The target was the co-chaperonin GroES from Caldicellulosiruptor saccharolyticus, and the binder was a 65-residue helical minibinder.

Target sequence: MKIRPIGDRILIKFKEREEVTKSGIVLPDTVKEKPQIAEVIEVGPGGIVDGEKVEMVVKKGDKVIVSKYAGTEIKIDGEEYTIIRQDDVLAIIED

Starting binder sequence: SERERGYEAQLADYIEQARRIPMSEDDYEEIKIYQFAVFIQNGMSQKEARRRVREYIREIRRAQQ

Structure prediction before any mutation:
């Protein structure tokens, strides 16, 4: 089954957080909440959303940092995904 | 501030680990991504987050020598 987001919505999948790198480096957790990083699975077409024209800048395959507690979780065939709005994306991770 | 103390504690932890554990380039990349996300989620601008991450990696590499 494939999900097609509408408007400025984006389908993402949160990456399971690794607390230890492959070499055994422990990522320090002295900040109260761990960051939420996700991969963009599908992107809506944008257009007029709530009376404003929205141009989508996020692309399928991007890694994104998302606002805490953003979006609505859905489960498809035992896999968890989240639907967010583009405004919930704080940053796109680039090399 | 308390947030800056948390950041300083994170860096100190990385430095201590760097004195004990050899790090690969893949380890540095994972640290970069994690720290960038920490800084962004706590309100730092993208420009400052990138600069701060570069400083972190520099200090960690220094401890590896």
């Amino acid at each position: 089954m494939k999900i097609r987001p509408i408007g400025d919505r984006i389908l993402i999948k949160f990456k399971e957080r690794e607390e230890v790198t492959k070499s055994g480096i422990v990522l320090p957790d002295t900040v109260k909440e761990k960051p939420q990083i996700a991969e963009v699975i599908e992107v809506g077409p944008g257009g007029i959303v709530d009376g404003e024209k929205v141009e989508m800048v996020v692309k399928k395959g991007d890694k994104v940092i998302v606002s805490k507690y953003a979006g609505t979780e859905i489960k498809i065939d035992g896999e968890e995904y989240t639907i967010i709005r583009q405004d919930d994306v704080l940053a796109i991770i680039e090399d | 501030s308390e947030r800056e103390r948390g950041y300083e504690a994170q860096l100190a932890d990385y430095i201590e680990q760097a004195r004990r554990i050899p790090m690969s380039e893949d380890d540095y990349e994972e640290i970069k991504i994690y720290q960038f996300a920490v800084f962004i989620q706590n309100g730092m601008s993208q420009k400052e987050a990138r600069r701060r991450v570069r400083e972190y990696i520099r200090e960690i590499r220094r401890a590896q020598q």

The site on the target combined a long loop, from Arg17 to Pro35, with a largely hydrophobic patch formed by strand residues Ile37, Ile65, Leu90 and Ala91 and nearby Ile93. All structures and outcomes were computed rather than measured, with each effect judged by comparing predicted interfaces. Every trial edited the parent sequence, meaning the best binder design at that point.

## Trial 1

Y14Q+S24Q left predicted binding essentially unchanged. The edits placed glutamines in helix 1 and the following loop, but the binder could not be reliably placed on the target with or without them. The starting design remained the parent sequence.

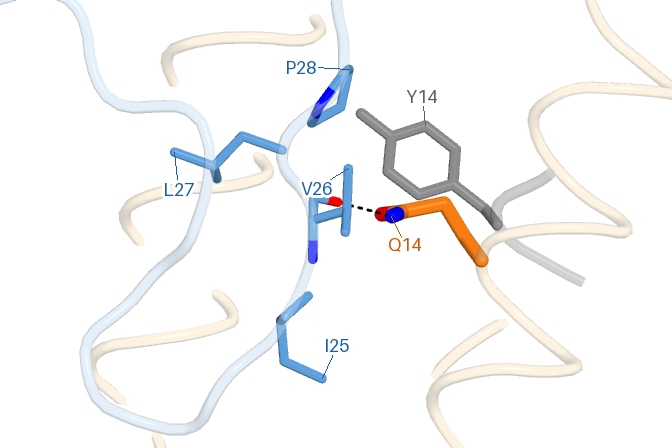
Y14Q is shown with the old side chain in gray, the new one in orange, and target Ile25, Val26, Leu27 and Pro28 in blue. Only one of the repeated predictions is pictured each time, with dashes for its possible hydrogen bonds; the text goes by what most predictions agree on, which may be fewer bonds.

## Trial 2

D13T+Q41T came out far ahead in the prediction. The binder now had a defined position, with Thr13 in helix 1 against target Pro28 and Thr41 in helix 2 against target Glu33 and Pro35. Threonine is compact and has a methyl group that may suit these proline rings, although the two edits' contributions could not be separated. Both entered the parent sequence.

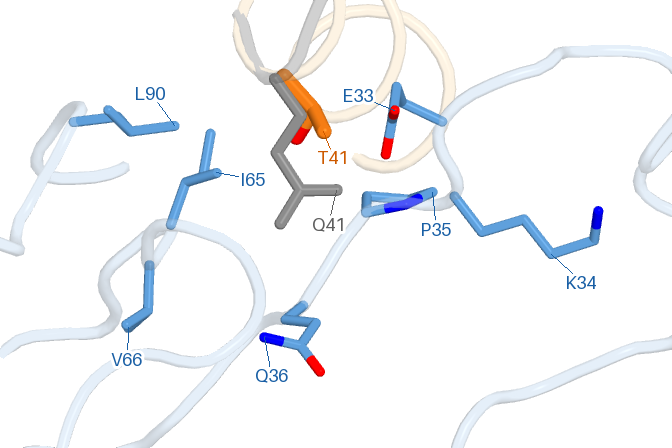
Q41T is shown near target Glu33, Lys34, Pro35 and Gln36.

## Trial 3

With Q17I, predicted binding was much weaker. Gln17 in helix 1 had rested on target Ile25 and Val26 and hydrogen-bonded to the Val26 backbone. An isoleucine side chain cannot make that bond, which may explain why the variant had no dependable placement.

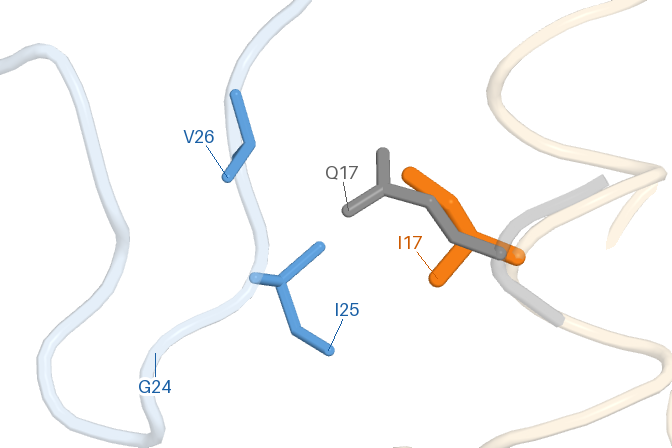
Q17I is shown beside target Gly24, Ile25 and Val26.

## Trial 4

D27I+Y34Q gave a far poorer predicted binder. In helix 2, Asp27 had hydrogen-bonded to target Thr21 and Ser23, while Tyr34 had lain against target Leu27, Pro28 and Pro35 and bonded to the Pro28 backbone. Without the carboxylate and the aromatic ring, the model found no convincing arrangement. Either loss could have been responsible.

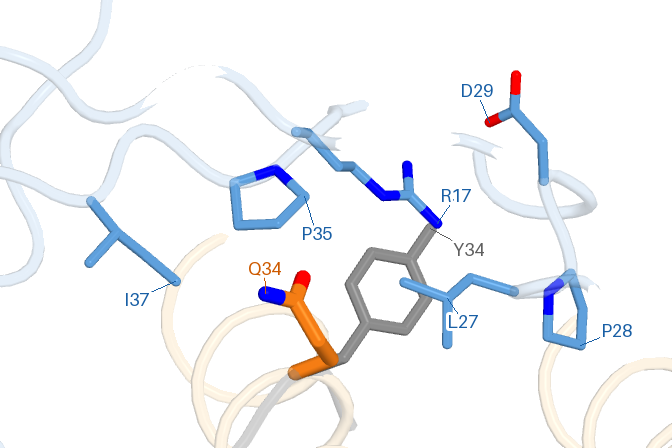
Y34Q is shown among target Arg17, Leu27, Pro28 and Pro35.

## Trial 5

The predicted effect of E30W+I31M was strongly negative. In helix 2, Glu30 had touched target Thr21 and sat near the like-charged target Glu18, whereas Trp30 lay against Glu18 alone. Binder residue 31 only grazed target Ile25 and Leu27 in either form. One repulsion was removed, but binder Glu29 now approached target Asp95, suggesting that the interface had shifted unfavorably.

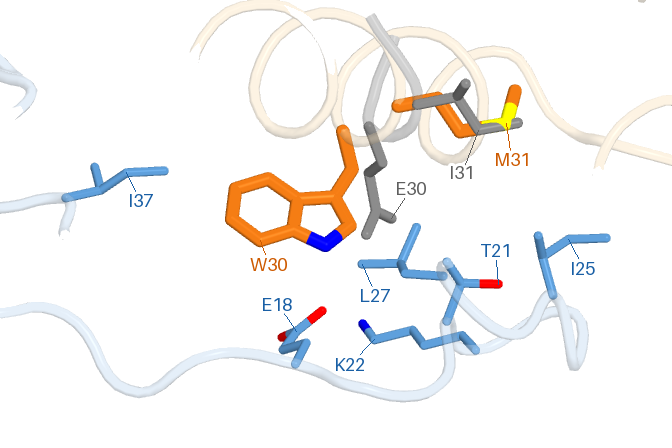
E30W+I31M is shown with target Glu18, Thr21, Ile25 and Leu27.

## Trial 6

V38E+N42F sharply reduced predicted binding. In helix 2, Val38 had nestled against target Val31 and Pro35, and Asn42 had hydrogen-bonded to the backbone of target Glu33. The variant could not be docked with confidence, plausibly because it put a charge against a nonpolar surface while also removing a hydrogen bond.

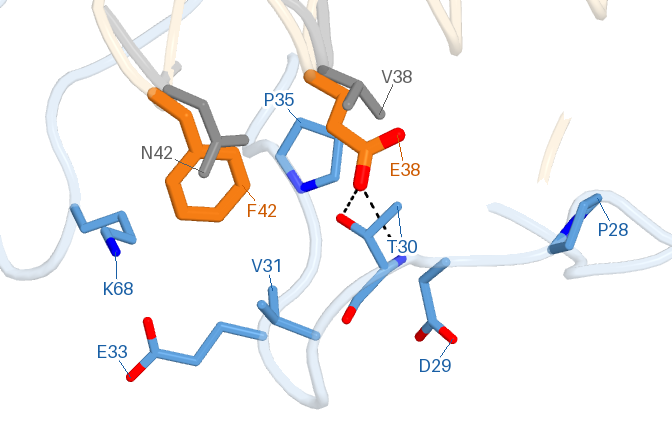
V38E+N42F is shown near target Thr30, Val31, Glu33 and Pro35.

## Trial 7

Y7F+S24T improved predicted binding. Phe7 in helix 1 leaned on target Val31 as tyrosine had, and Thr24 in the binder's loop brushed target Ser23 as lightly as serine had. These unchanged contacts did not explain the gain. Both edits were carried into the parent sequence.

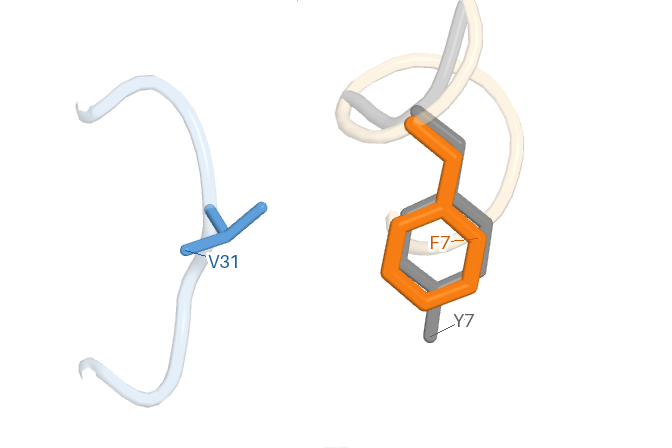
Y7F is shown next to target Val31.

## Trial 8

Y14R+E30A came out far behind in the prediction. Tyr14 in helix 1 had covered target Leu27 and Pro28, and binder Glu30 had touched target Thr21. The variant had no reliable position. Charged, flexible arginine was probably a poor substitute for a ring on that nonpolar surface, though the alanine may also have contributed.

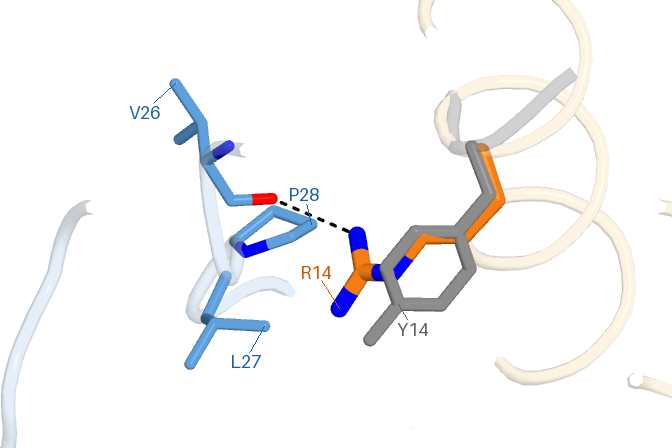
Y14R is shown with target Val26, Leu27 and Pro28.

## Trial 9

Predicted binding was much weaker after I21K+T41Q. In the binder's loop, Lys21 traded isoleucine's hydrophobic contact with target Ile25 for a hydrogen bond to the backbone of target Ser23. Binder Gln41 kept threonine's contacts and added bonds to the target backbone at Gln36 and Val66, but binder Tyr34 no longer packed against target Pro28. The new polar contacts apparently did not repay the lost packing.

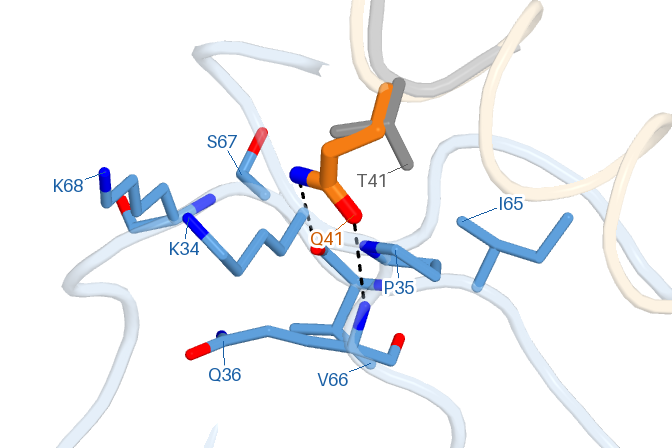
T41Q is shown near target Pro35, Gln36 and Val66.

## Trial 10

T41Y had a large negative predicted effect. Where binder Thr41 had met target Glu33 and Pro35, tyrosine reached target Lys34, Pro35, Ile65, Lys68 and Leu90 and bonded to the Gln36 and Val66 backbone. Binder Ile33 also gained contact with target Ile93. The added contacts did not account for the result, but together with the glutamine variants it suggested that a small side chain fitted this position better.

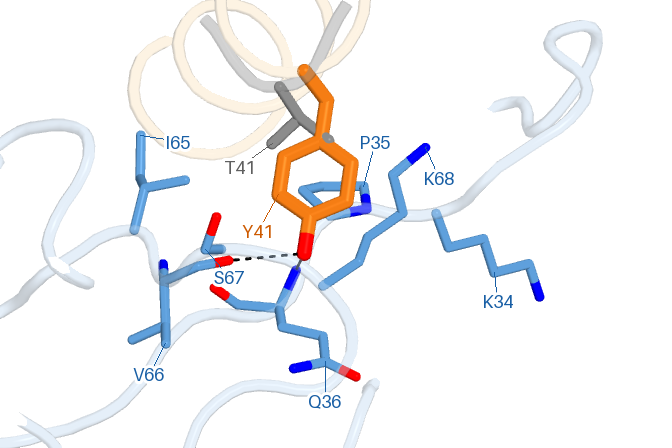
T41Y is shown among target Lys34, Pro35, Gln36, Ile65, Val66 and Lys68.

## Trial 11

Q17F+E30D was a much poorer predicted binder. Binder Phe17 still lay on target Ile25 and Val26 but lacked glutamine's bond to the backbone. Binder Asp30 formed a salt bridge and a backbone hydrogen bond with target Lys22, and binder Asp26 and Asp27 gained contacts nearby. Meanwhile, binder Tyr14 and Tyr34 lost their packing against target Leu27 and Pro28, respectively. The hold on one part of the target loop may have come at the expense of a more important part.

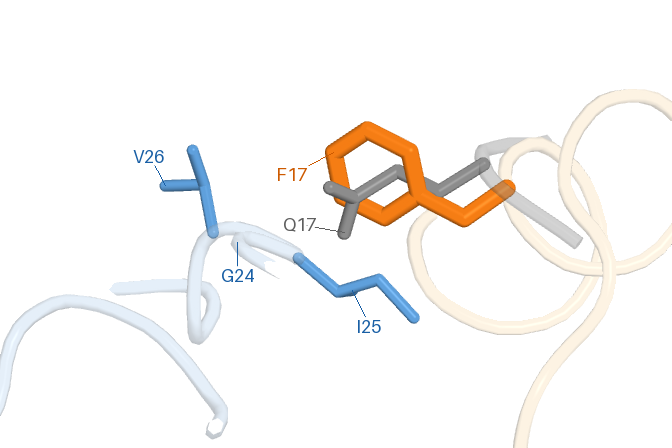
Q17F is shown beside target Gly24, Ile25 and Val26.

## Trial 12

F36L greatly reduced predicted binding. Phe36 in helix 2 had reached target Ile65 and Ile93, whereas leucine made no lasting contact. Hydrophobic character alone seemed insufficient without the ring's length and breadth.

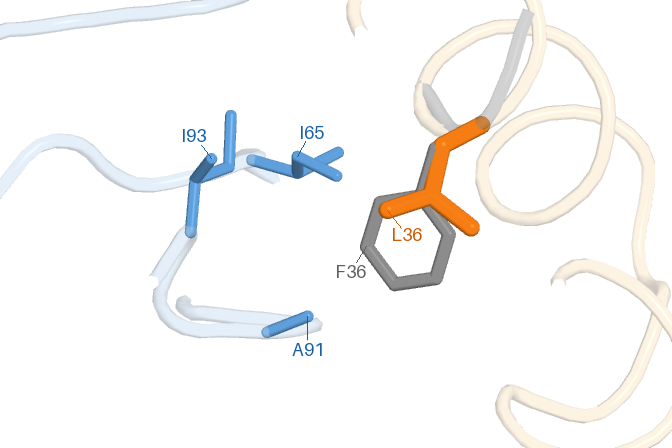
F36L is shown with target Ile65, Ala91 and Ile93.

## Trial 13

With E30S, predicted binding was stronger. Binder Ser30 gave up glutamate's contact with target Thr21 and hydrogen-bonded to target Glu18. The likely benefit was that a small hydrogen-bond donor now stood where two negative charges had been close. The edit joined the parent sequence.

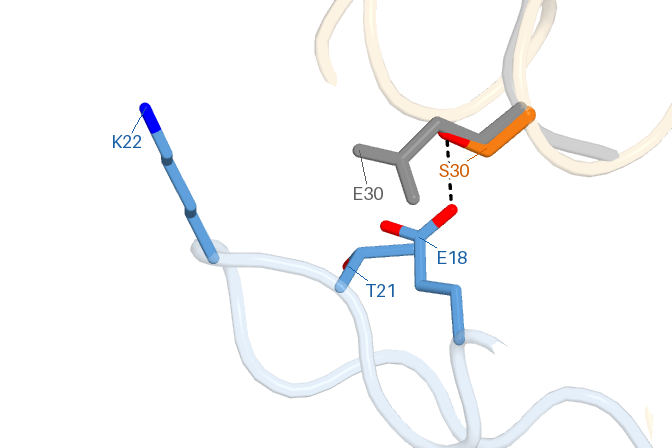
E30S is shown near target Glu18, Thr21 and Lys22.

## Trial 14

Q17I+I21F fell far behind in the prediction. Binder Ile17 touched target Ile25 but lost both the packing and the hydrogen bond with Val26. Binder Phe21 did not maintain isoleucine's contact with Ile25. Although binder Ser30 picked up target Thr21, binder Tyr14 came away from target Leu27, so the hold on the loop's hydrophobic stretch appeared to loosen.

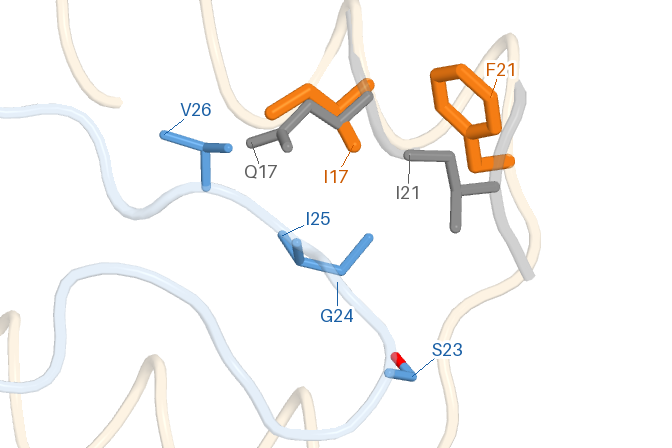
Q17I+I21F is shown along target Ser23, Gly24, Ile25 and Val26.

## Trial 15

The predicted effect of T24S+S30E was negative. Both edits restored starting residues. Binder residue 24 still only skimmed target Ser23, while binder Glu30 again placed its charge near target Glu18 and removed serine's hydrogen bond. Given trial 13, position 30 was the likelier cause.

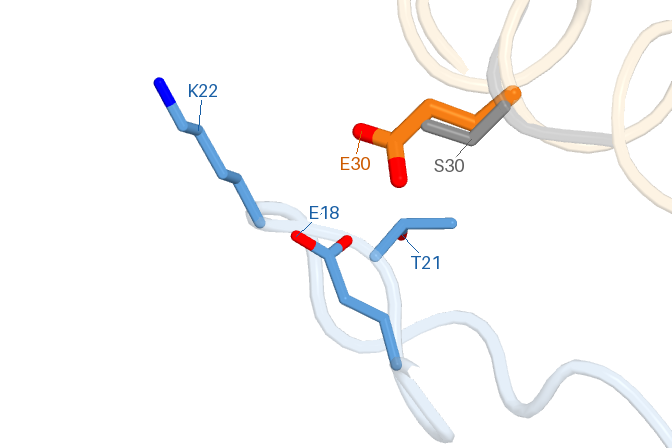
S30E is shown with target Glu18, Thr21 and Lys22.

## Trial 16

F36A made predicted binding far weaker. In this parent sequence, binder Phe36 had sat against target Ile65 and Ala91. Alanine scarcely reached Ile65, and binder Ile40 also lost target Leu90. As with leucine, a smaller side chain seemed unable to cover the hydrophobic patch.

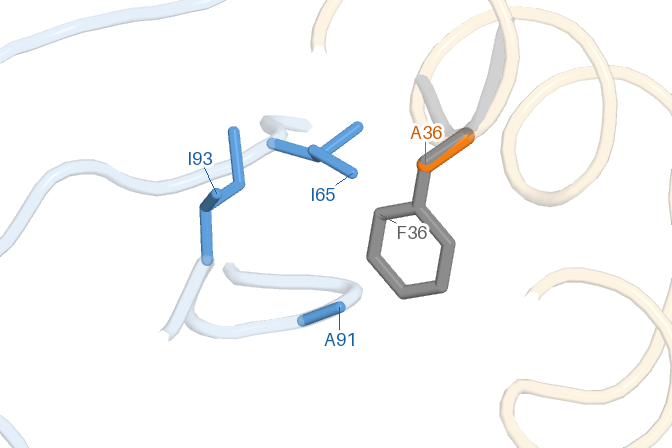
F36A is shown near target Ile65, Ala91 and Ile93.

## Trial 17

N42F came out behind in the prediction. Binder Phe42 touched target Thr30 and Glu33 but could not make asparagine's bond to the Glu33 backbone. In helix 1, Gly6 lost its backbone hydrogen bond to target Thr30, and Phe7 and Gln10 parted from target Val31, suggesting that the ring disturbed this end of the interface. The larger drop in trial 6 hinted that V38E had added its own cost, though the parent sequence differed.

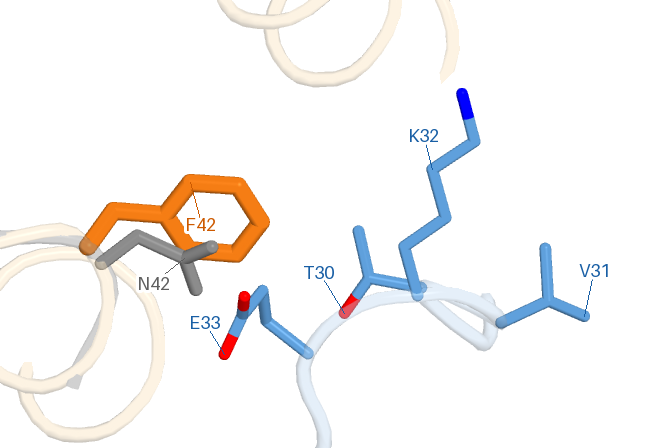
N42F is shown beside target Thr30, Val31, Lys32 and Glu33.

## Trial 18

S30R+V38M reduced predicted binding. Binder Arg30 replaced serine's hydrogen bond to target Glu18 with a salt bridge and also touched target Thr21. Binder Met38 kept valine's contacts with target Val31 and Pro35. The contacts offered no clear explanation, although holding two long, flexible side chains in place may have carried a cost.

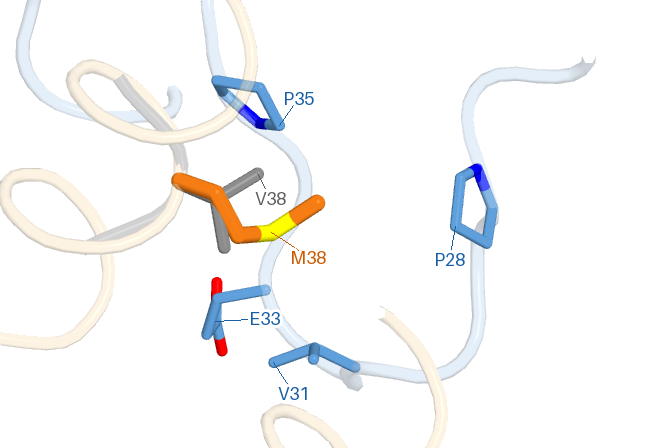
V38M is shown among target Pro28, Val31, Glu33 and Pro35.

## Trial 19

D27L produced a far poorer predicted binder. Binder Asp27 had hydrogen-bonded to target Thr21 and Ser23 while touching Ile25, and with leucine no trustworthy placement remained. This single edit suggested that the polar bonds helped anchor the target loop, consistent with the isoleucine variant in trial 4.

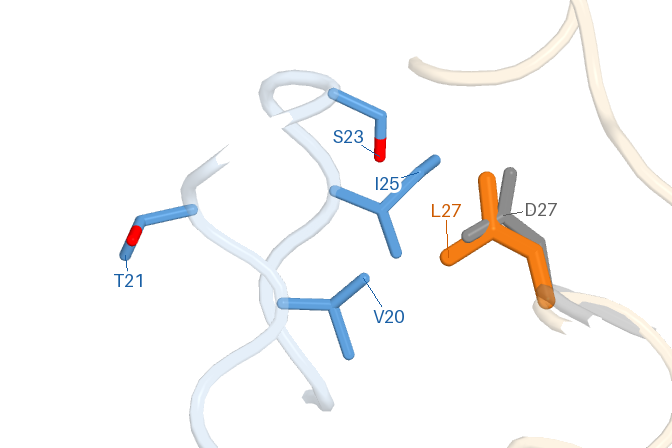
D27L is shown with target Thr21, Ser23 and Ile25.

## The resulting design

The best design came from trial 13 and carried Y7F+D13T+S24T+E30S+Q41T. It was a far better predicted binder than the starting design, and its interface was modelled with confidence.

Final binder sequence: SERERGFEAQLATYIEQARRIPMTEDDYESIKIYQFAVFITNGMSQKEARRRVREYIREIRRAQQ

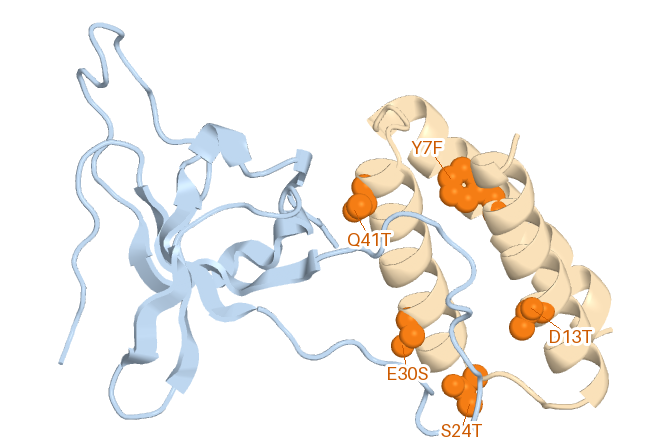
The whole final complex is shown with the target in pale blue, the binder in pale orange, and the side chains that differ from the start as orange spheres.

## What the predictions favored

Along the target loop, the predictions favored nonpolar packing secured by well-placed hydrogen bonds. Binder Tyr14 and Tyr34 laid aromatic rings over target Leu27 and Pro28, binder Ile21 and Met23 covered target Ile25, and binder Phe7 and Val38 met target Val31. Evidence for these came from modelled contacts and paired edits. Single edits supported three polar binder side chains: Gln17 for the target's Val26 backbone, Asp27 for its Thr21 and Ser23, and Asn42 for its Glu33 backbone.

On the target's hydrophobic patch around Ile65, the predictions favored a large aromatic residue at binder position 36, flanked by nonpolar Ile33, Ala37 and Ile40. Elsewhere on the binder, compact residues fared best: serine at 30 facing target Glu18, threonine at 41 against target Pro35 and, less certainly, threonine at 13 against target Pro28.

The predictions argued against hydrophobic replacements at binder positions 17, 27 and 42, a smaller residue at 36, bulk at 41 and a negative charge near target Glu18. Charged residues at binder positions 14, 21 and 38 also looked unfavorable, though each came with a second edit. Extra contacts, even salt bridges, did not by themselves improve predicted binding, particularly when existing packing on the target loop was lost.